Replacing residues in a minibinder for a replication factor A domain protein

The target is a replication factor A C-terminal domain-containing protein from Brassicaceae, possibly one domain of it: MSSPLSSTLTLSNSEPDHYSLESRRTISRMLTSDEELTCSIYATICALKIEIHWFYIGCTKCFKKVNQYFNPETEESEADKFTCDTCQKIVISTISRYQVHVKTKDETGTTSFLLFDKEVIQLINKLPYELLEQQVQFNRRSELPPEIQTLENRQFVFTIYKPSTTKNFRPTTFKVVKITNGEYVD

The starting binder has 63 residues: GVRVLLIYELDGELVWVVYDIDNENYLILYGDIKLILNEEEFEEYKKAMRTGKAKEFIDYHSQ

Predicted structure:
């Protein structure tokens, strides 16, 4: 893929021209393609998937999910220590990160998208810790934050990464790379 | 306001460790349980966390 700026000199804040109609696919066409690709999909968020927490605990160095440390000598978990498999070490400093799962639809089908910090912050202008502290302040820790709930029924152009598929590997959840304004003219 | 210091999992449920800026105390939130700790009590809680006894501490202080 060429540089995002090499294809357009956009007048838009969101630079929708980087992901022009030539890279655009419907959900059905994306799901039936076997090759690795990055494409843009215009879709509606029709549900927020609450069975997975909207945040995870990440490593402050690499931002990958950490696991709670289990001390083999005492055979007990230590609540304030974590292991980062990517960094190959025990850490005591962590950061909360977004992992917002959404169900989306267009005229051809449905699929799921996974939004991380960059996408969620862009859409709601809040960092994960701000929402966590609000949940404590208003005693709503068991609820999905209202700011995240506002995403339901909204339309966006999602640029997603689809890995290669085979008979034994056909994912239905795709990582969002970029979100742009929900509508733009052909 | 508040400052969330740590979130971790205990027996399949999240524990939230929070500093209450307005009241200058610490909160341990675990399901419906809310412990309010002064600084000395929080130091004891930290020891419990580091030795794998956080559940025992919470159970003891929630009775």
């Amino acid at each position: 893929m060429s540089s995002p700026l090499s294809s357009t000199l956009t007048l838009s804040n969101s630079e929708p021209d980087h992901y022009s109609l030539e890279s655009r696919r419907t959900i059905s066409r994306m799901l039936t393609s076997d090759e690795e690709l990055t494409c843009s999909i215009y879709a509606t968020i029709c549900a927020l998937k609450i069975e997975i927490h909207w945040f995870y605990i990440g490593c402050t160095k690499c931002f990958k999910k950490v696991n709670q440390y289990f001390n083999p000598e005492t055979e007990e978990s230590e609540a304030d220590k974590f292991t980062c498999d990517t960094c190959q070490k025990i850490v005591i400093s962590t950061i909360s990160r977004y992992q917002v799962h959404v169900k989306t639809k267009d005229e051809t089908g449905t699929t799921s998208f996974l939004l991380f910090d960059k996408e969620v912050i862009q859409l709601i202008n809040k960092l994960p810790y701000e929402l966590l502290e609000q949940q404590v302040q208003f005693n709503r820790r068991s609820e999905l934050p209202p700011e995240i709930q506002t995403l339901e029924n909204r339309q966006f152009v999602f640029t997603i990464y689809k890995p290669s598929t085979t008979k034994n590997f056909r994912p239905t959840t795709f990582k969002v790379v970029k979100i742009t304004n929900g509508e733009y003219v052909d | 306001g508040v400052r969330v210091l740590l979130i971790y999992e205990l027996d399949g449920e999240l524990v939230w460790v929070v500093y209450d800026i307005d009241n200058e105390n610490y909160l341990i939130l675990y399901g419906d349980i809310k412990l309010i700790l002064n600084e000395e009590e929080f130091e004891e809680y930290k020891k419990a966390m580091r030795t794998g006894k956080a559940k025992e501490f919470i159970d003891y202080h929630s009775q």

The site includes a helical stretch of the target (L132, E133, Q135, V136), nearby R141, strand residues F55 and F82, and loop residues H53, Q68, A79 and D80. The binder meets it mainly with three strands. All structures and binding outcomes here are a model's predictions, and none is measured. Each variant is compared with the incumbent, the best design so far.

1. What follows from I21→L + K55→R + H61→Y? Binder I21 lies in a loop and the other two in the second helix, all without steady target contact. Result: predicted affinity is higher, and this becomes the incumbent. The new residues also stay clear of the target, and binder M49 loses a backbone hydrogen bond to target A79, so the contacts do not explain the gain.

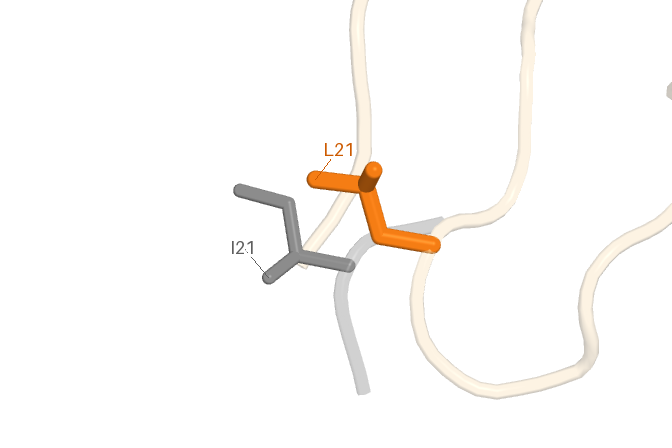
I21→L, with no target residue close enough to draw; close-ups show old side chains in gray, new ones in orange and target residues in blue. Here and below, any dashes link polar atoms that lie close in one sampled model; some don't hold up in repeat predictions, and the text doesn't count them.

2. How does W16→Y + T51→S fare? W16, on the binder's second strand, packs against target L132, Q135, V136 and R141, while T51, in the first helix, has no steady contact. Result: the variant has lower predicted affinity and is dropped. Y16 keeps only V136 and R141, and S51 grazes target E76. The smaller ring probably covers the patch less well, though neither replacement is tested alone.

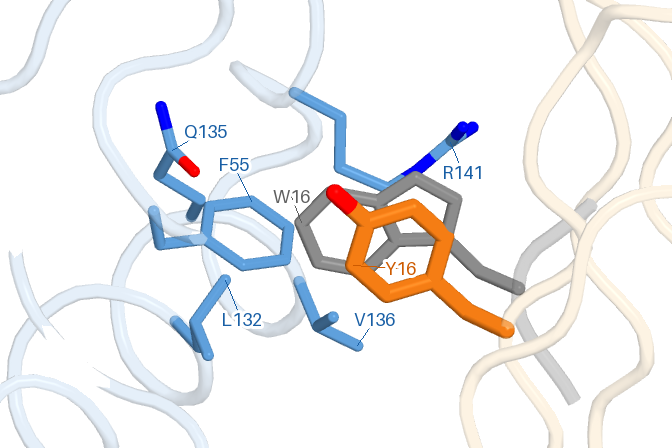
W16→Y beside target F55, L132, Q135, V136 and R141.

3. Does K47→E matter, reversing a charge in the binder's first helix where the lysine has no steady target contact? Result: predicted affinity is higher, and E47 joins the incumbent. The glutamate gains no contact, so any benefit is presumably indirect, perhaps through charge balance along the helix.

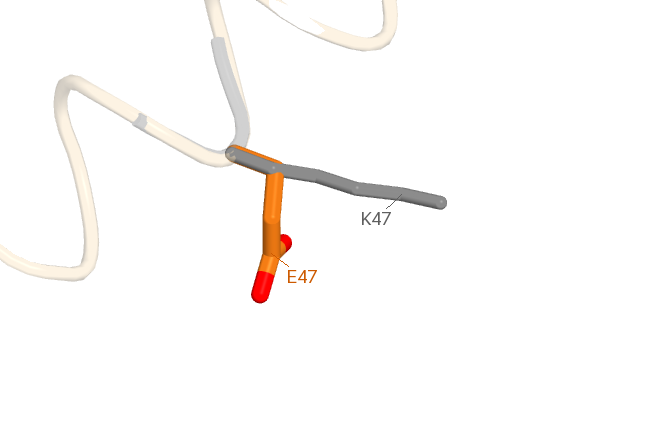
K47→E, with the old binder laid onto the new pose and no target residue in range.

4. What about Y8→Q + M49→A? Binder Y8, on the first strand, rests on target A79. M49, in the first helix, packs against A79 and D80 and again has its backbone bond to A79. Result: lower predicted affinity leaves the incumbent in place. Q8 still meets A79, but A49 only brushes target S77, E78 and A79, without the bond. A weaker hold on this loop is a plausible cause.

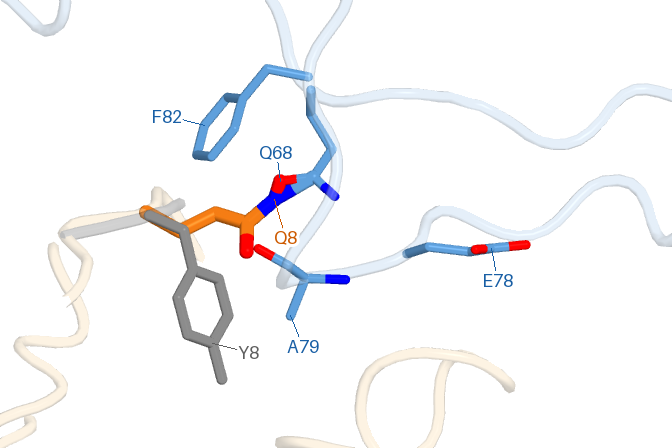
Y8→Q beside target Q68, E78, A79 and F82.

5. What does L29→Y do on the binder's third strand, where leucine lies against target V136 and R141? Result: predicted affinity is much lower, and the variant is discarded. Tyrosine touches the same residues, so the contacts give no explanation. Leucine's compact, nonpolar shape may fit this space better than a rigid ring with a hydroxyl.

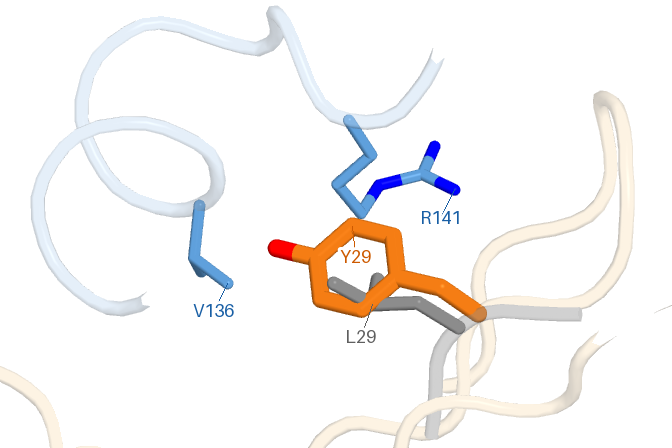
L29→Y beside target V136 and R141.

6. Where does L6→A + E9→Q + G31→A lead? On the binder's first strand, L6 packs against target D80 and F82, and E9 has a backbone hydrogen bond with target Q68. Loop residue G31 has one with target R141. Result: the incumbent stays, as predicted affinity is far lower. A31 keeps its bond, but Q9 only skims Q68 and A6 only skims A79. Lost nonpolar packing on F82 is a likely contributor, though it is not isolated.

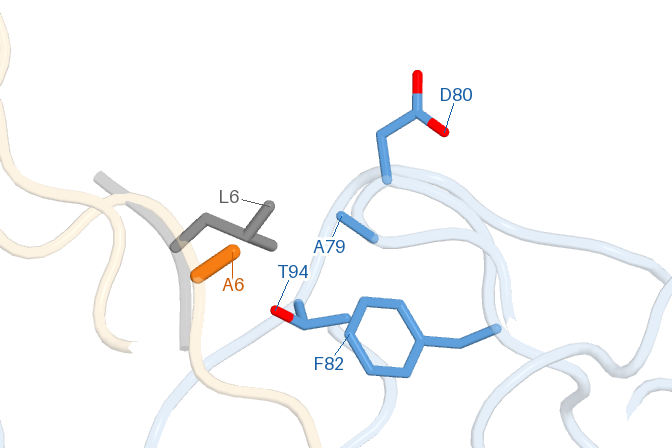
L6→A beside target A79, D80, F82 and T94.

7. How does the complex respond to E9→R + W16→Q + V18→I? Binder E9 bonds to target Q68. On the second strand, W16 covers target F55, L132, Q135, V136 and R141, and V18 touches V136. Result: predicted affinity is much lower, so none is kept. The model cannot place the binder reliably. Exchanging a broad aromatic surface for a polar amide may be the main cost.

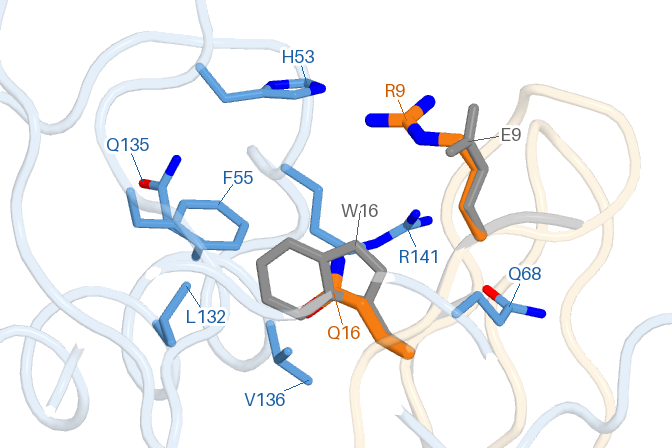
W16→Q and E9→R laid onto the earlier pose, near target H53, F55, Q68, L132, Q135, V136 and R141.

8. What comes of L21→I + E41→Q, which restores the binder's original loop residue and removes a charge from its first helix? Neither position has steady target contact. Result: predicted affinity is about the same, and the incumbent stands. Both new residues remain off the interface, suggesting that L21 is not essential to the earlier gain.

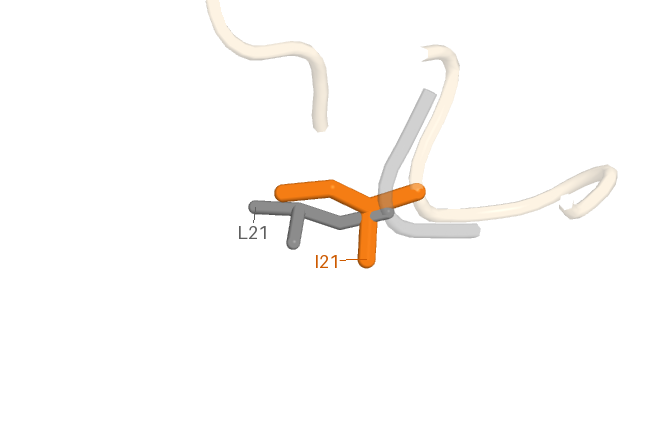
L21→I, with no target residue close enough to draw.

9. What happens with E9→N alone, where the binder's glutamate has its backbone bond with target Q68? Result: predicted affinity is essentially unchanged, and E9 stays. Asparagine keeps the bond, so the negative charge appears dispensable.

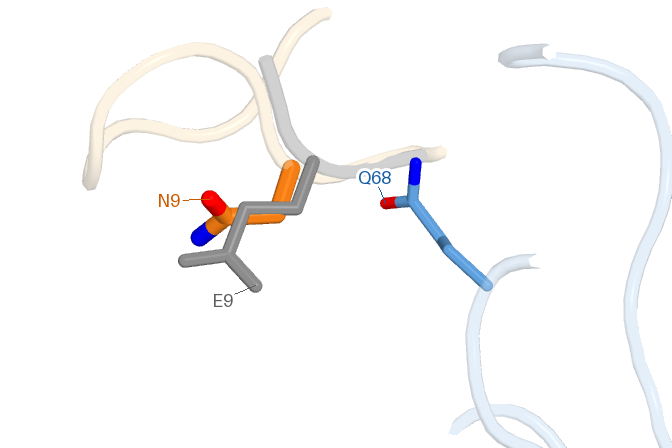
E9→N beside target Q68.

10. And V2→I + V4→A + W16→Q? On the binder's first strand, V2 packs against target E133 and V136, and V4 against L132 and E133. W16 spans its patch from target F55 to R141. Result: this variant is dropped with far lower predicted affinity. No dependable binding arrangement emerges. A4 and Q16 both remove nonpolar surface facing L132, which probably hurts, but their shares cannot be separated.

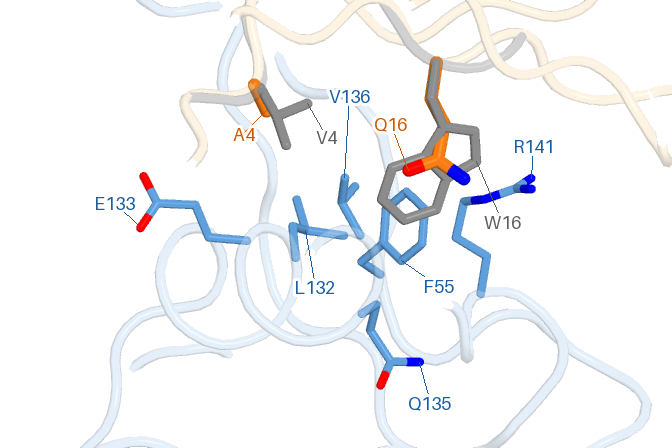
W16→Q and V4→A laid onto the earlier pose, near target F55, L132, E133, Q135, V136 and R141.

11. What is the effect of I7→V + E9→D, each shortening a first-strand side chain by one carbon? Binder I7 nestles against target F55, I57 and L132, and E9 bonds to Q68. Result: predicted affinity is much lower, and the incumbent holds. The binder's position becomes uncertain. Valine may underfill the nonpolar patch, though aspartate, which is poorly suited to strands, could also contribute.

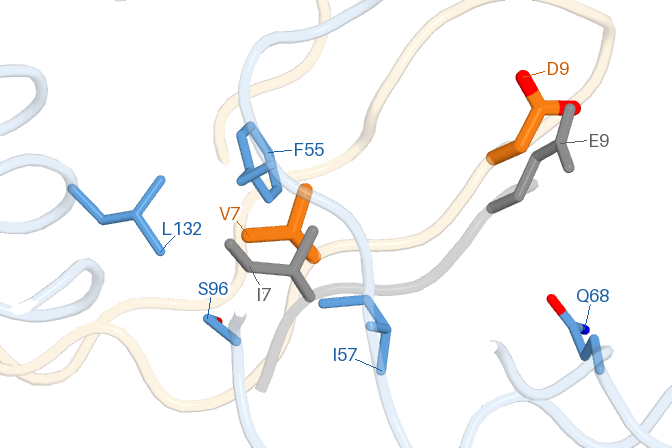
I7→V and E9→D near target F55, I57, Q68, S96 and L132.

12. How does L29→P compare, replacing the binder leucine that meets target V136 and R141? Result: with far lower predicted affinity, it is set aside. The model settles on no trustworthy complex. Proline lacks both leucine's reach and a backbone NH, so it probably disturbs the strand as well as the packing.

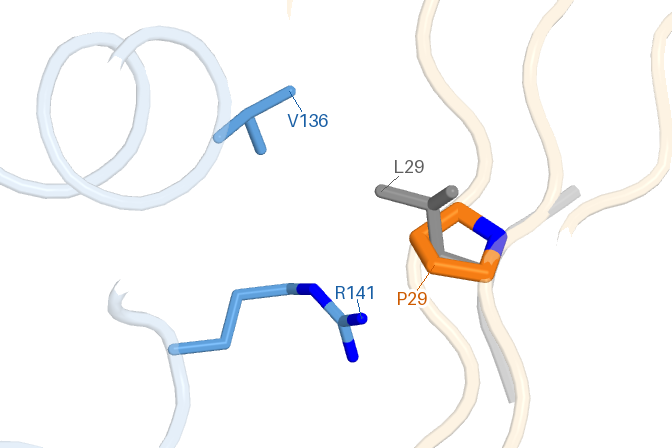
L29→P laid onto the earlier pose, beside target V136 and R141.

13. What does G31→E + Y60→K bring? Binder G31 has its backbone bond with target R141, while Y60, in the second helix, has no steady contact. Result: predicted affinity is higher, making this the incumbent. E31 keeps the bond, K60 stays off the interface, and binder W16 loses contact with target Q135. Glutamate near arginine could be favorable, but no salt bridge appears, and either replacement may be responsible.

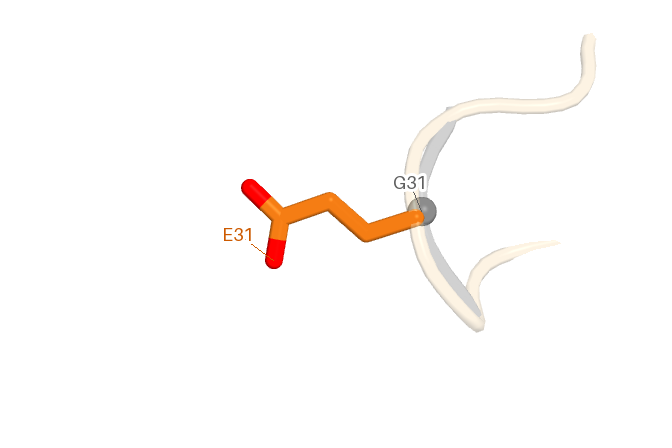
G31→E, with no target residue close enough to draw.

14. What follows L6→I + L29→E? Binder L6 lies against target D80 and F82, and L29 against V136 and R141. Result: much lower predicted affinity keeps both leucines in place. No reliable docking is found. Glutamate might pair with R141, but placing a charge against V136 is probably costly. Isoleucine's different branching may also matter.

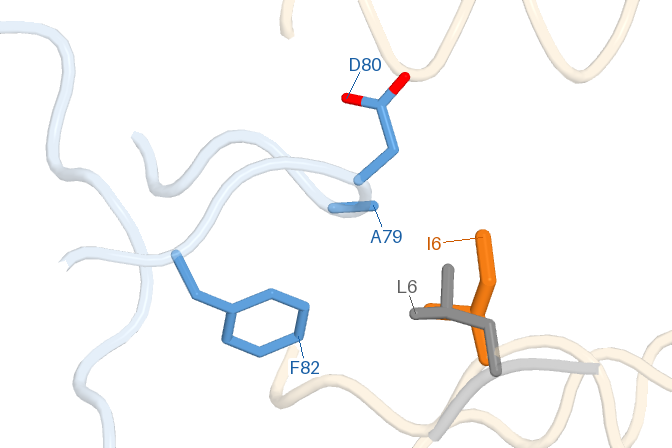
L6→I beside target A79, D80 and F82.

15. What does E9→F do, putting a nonpolar ring where the binder bonds to target Q68? Result: predicted affinity is about level, and the incumbent remains. F9 keeps the backbone bond and adds packing on target I57, while binder Y8 gains target F82. Extra contacts evidently need not raise predicted affinity.

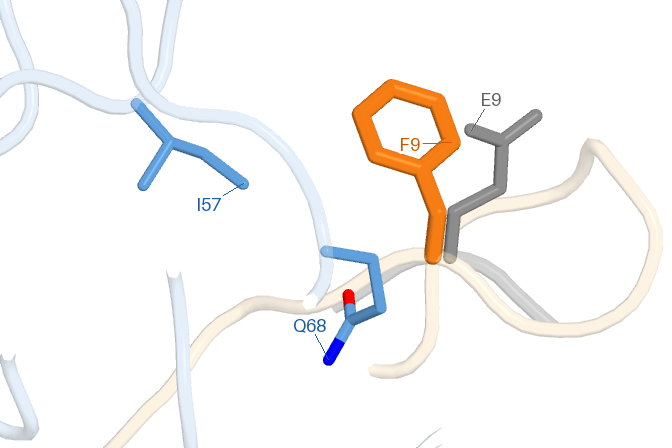
E9→F beside target I57 and Q68.

The best design overall is variant 13, which carries I21→L + K47→E + K55→R + G31→E + Y60→K + H61→Y. Its interface is confidently modelled, and its predicted affinity is much higher than that of the starting binder: GVRVLLIYELDGELVWVVYDLDNENYLILYEDIKLILNEEEFEEYKEAMRTGKAREFIDKYSQ

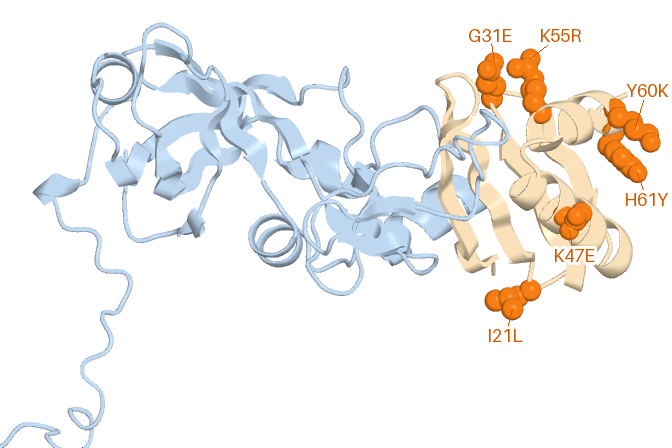
The final complex, with the target in pale blue, the binder in pale orange and side chains that differ from the start as orange spheres.

For this target, the predictions favor keeping the nonpolar face of the binder's strands. That means a broad tryptophan at 16 over target F55, L132, V136 and R141, and leucine at 29 against V136 and R141, where tyrosine and proline each lower predicted affinity sharply. Binder L6 on target F82, I7 on F55 and L132, V2, V4 and V18 on the target helix, and Y8 and M49 on A79 also seem worth keeping, though they are only changed in combinations. Binder R3 retains an untested salt bridge with target E133.

Binder positions 9 and 31 supply backbone bonds to target Q68 and R141 and allow more choice: glutamate, asparagine or phenylalanine at 9, and glycine or glutamate at 31. The predictions argue against shrinking the packing residues or making them polar, and favor exploring positions outside the interface, where most of the retained replacements lie.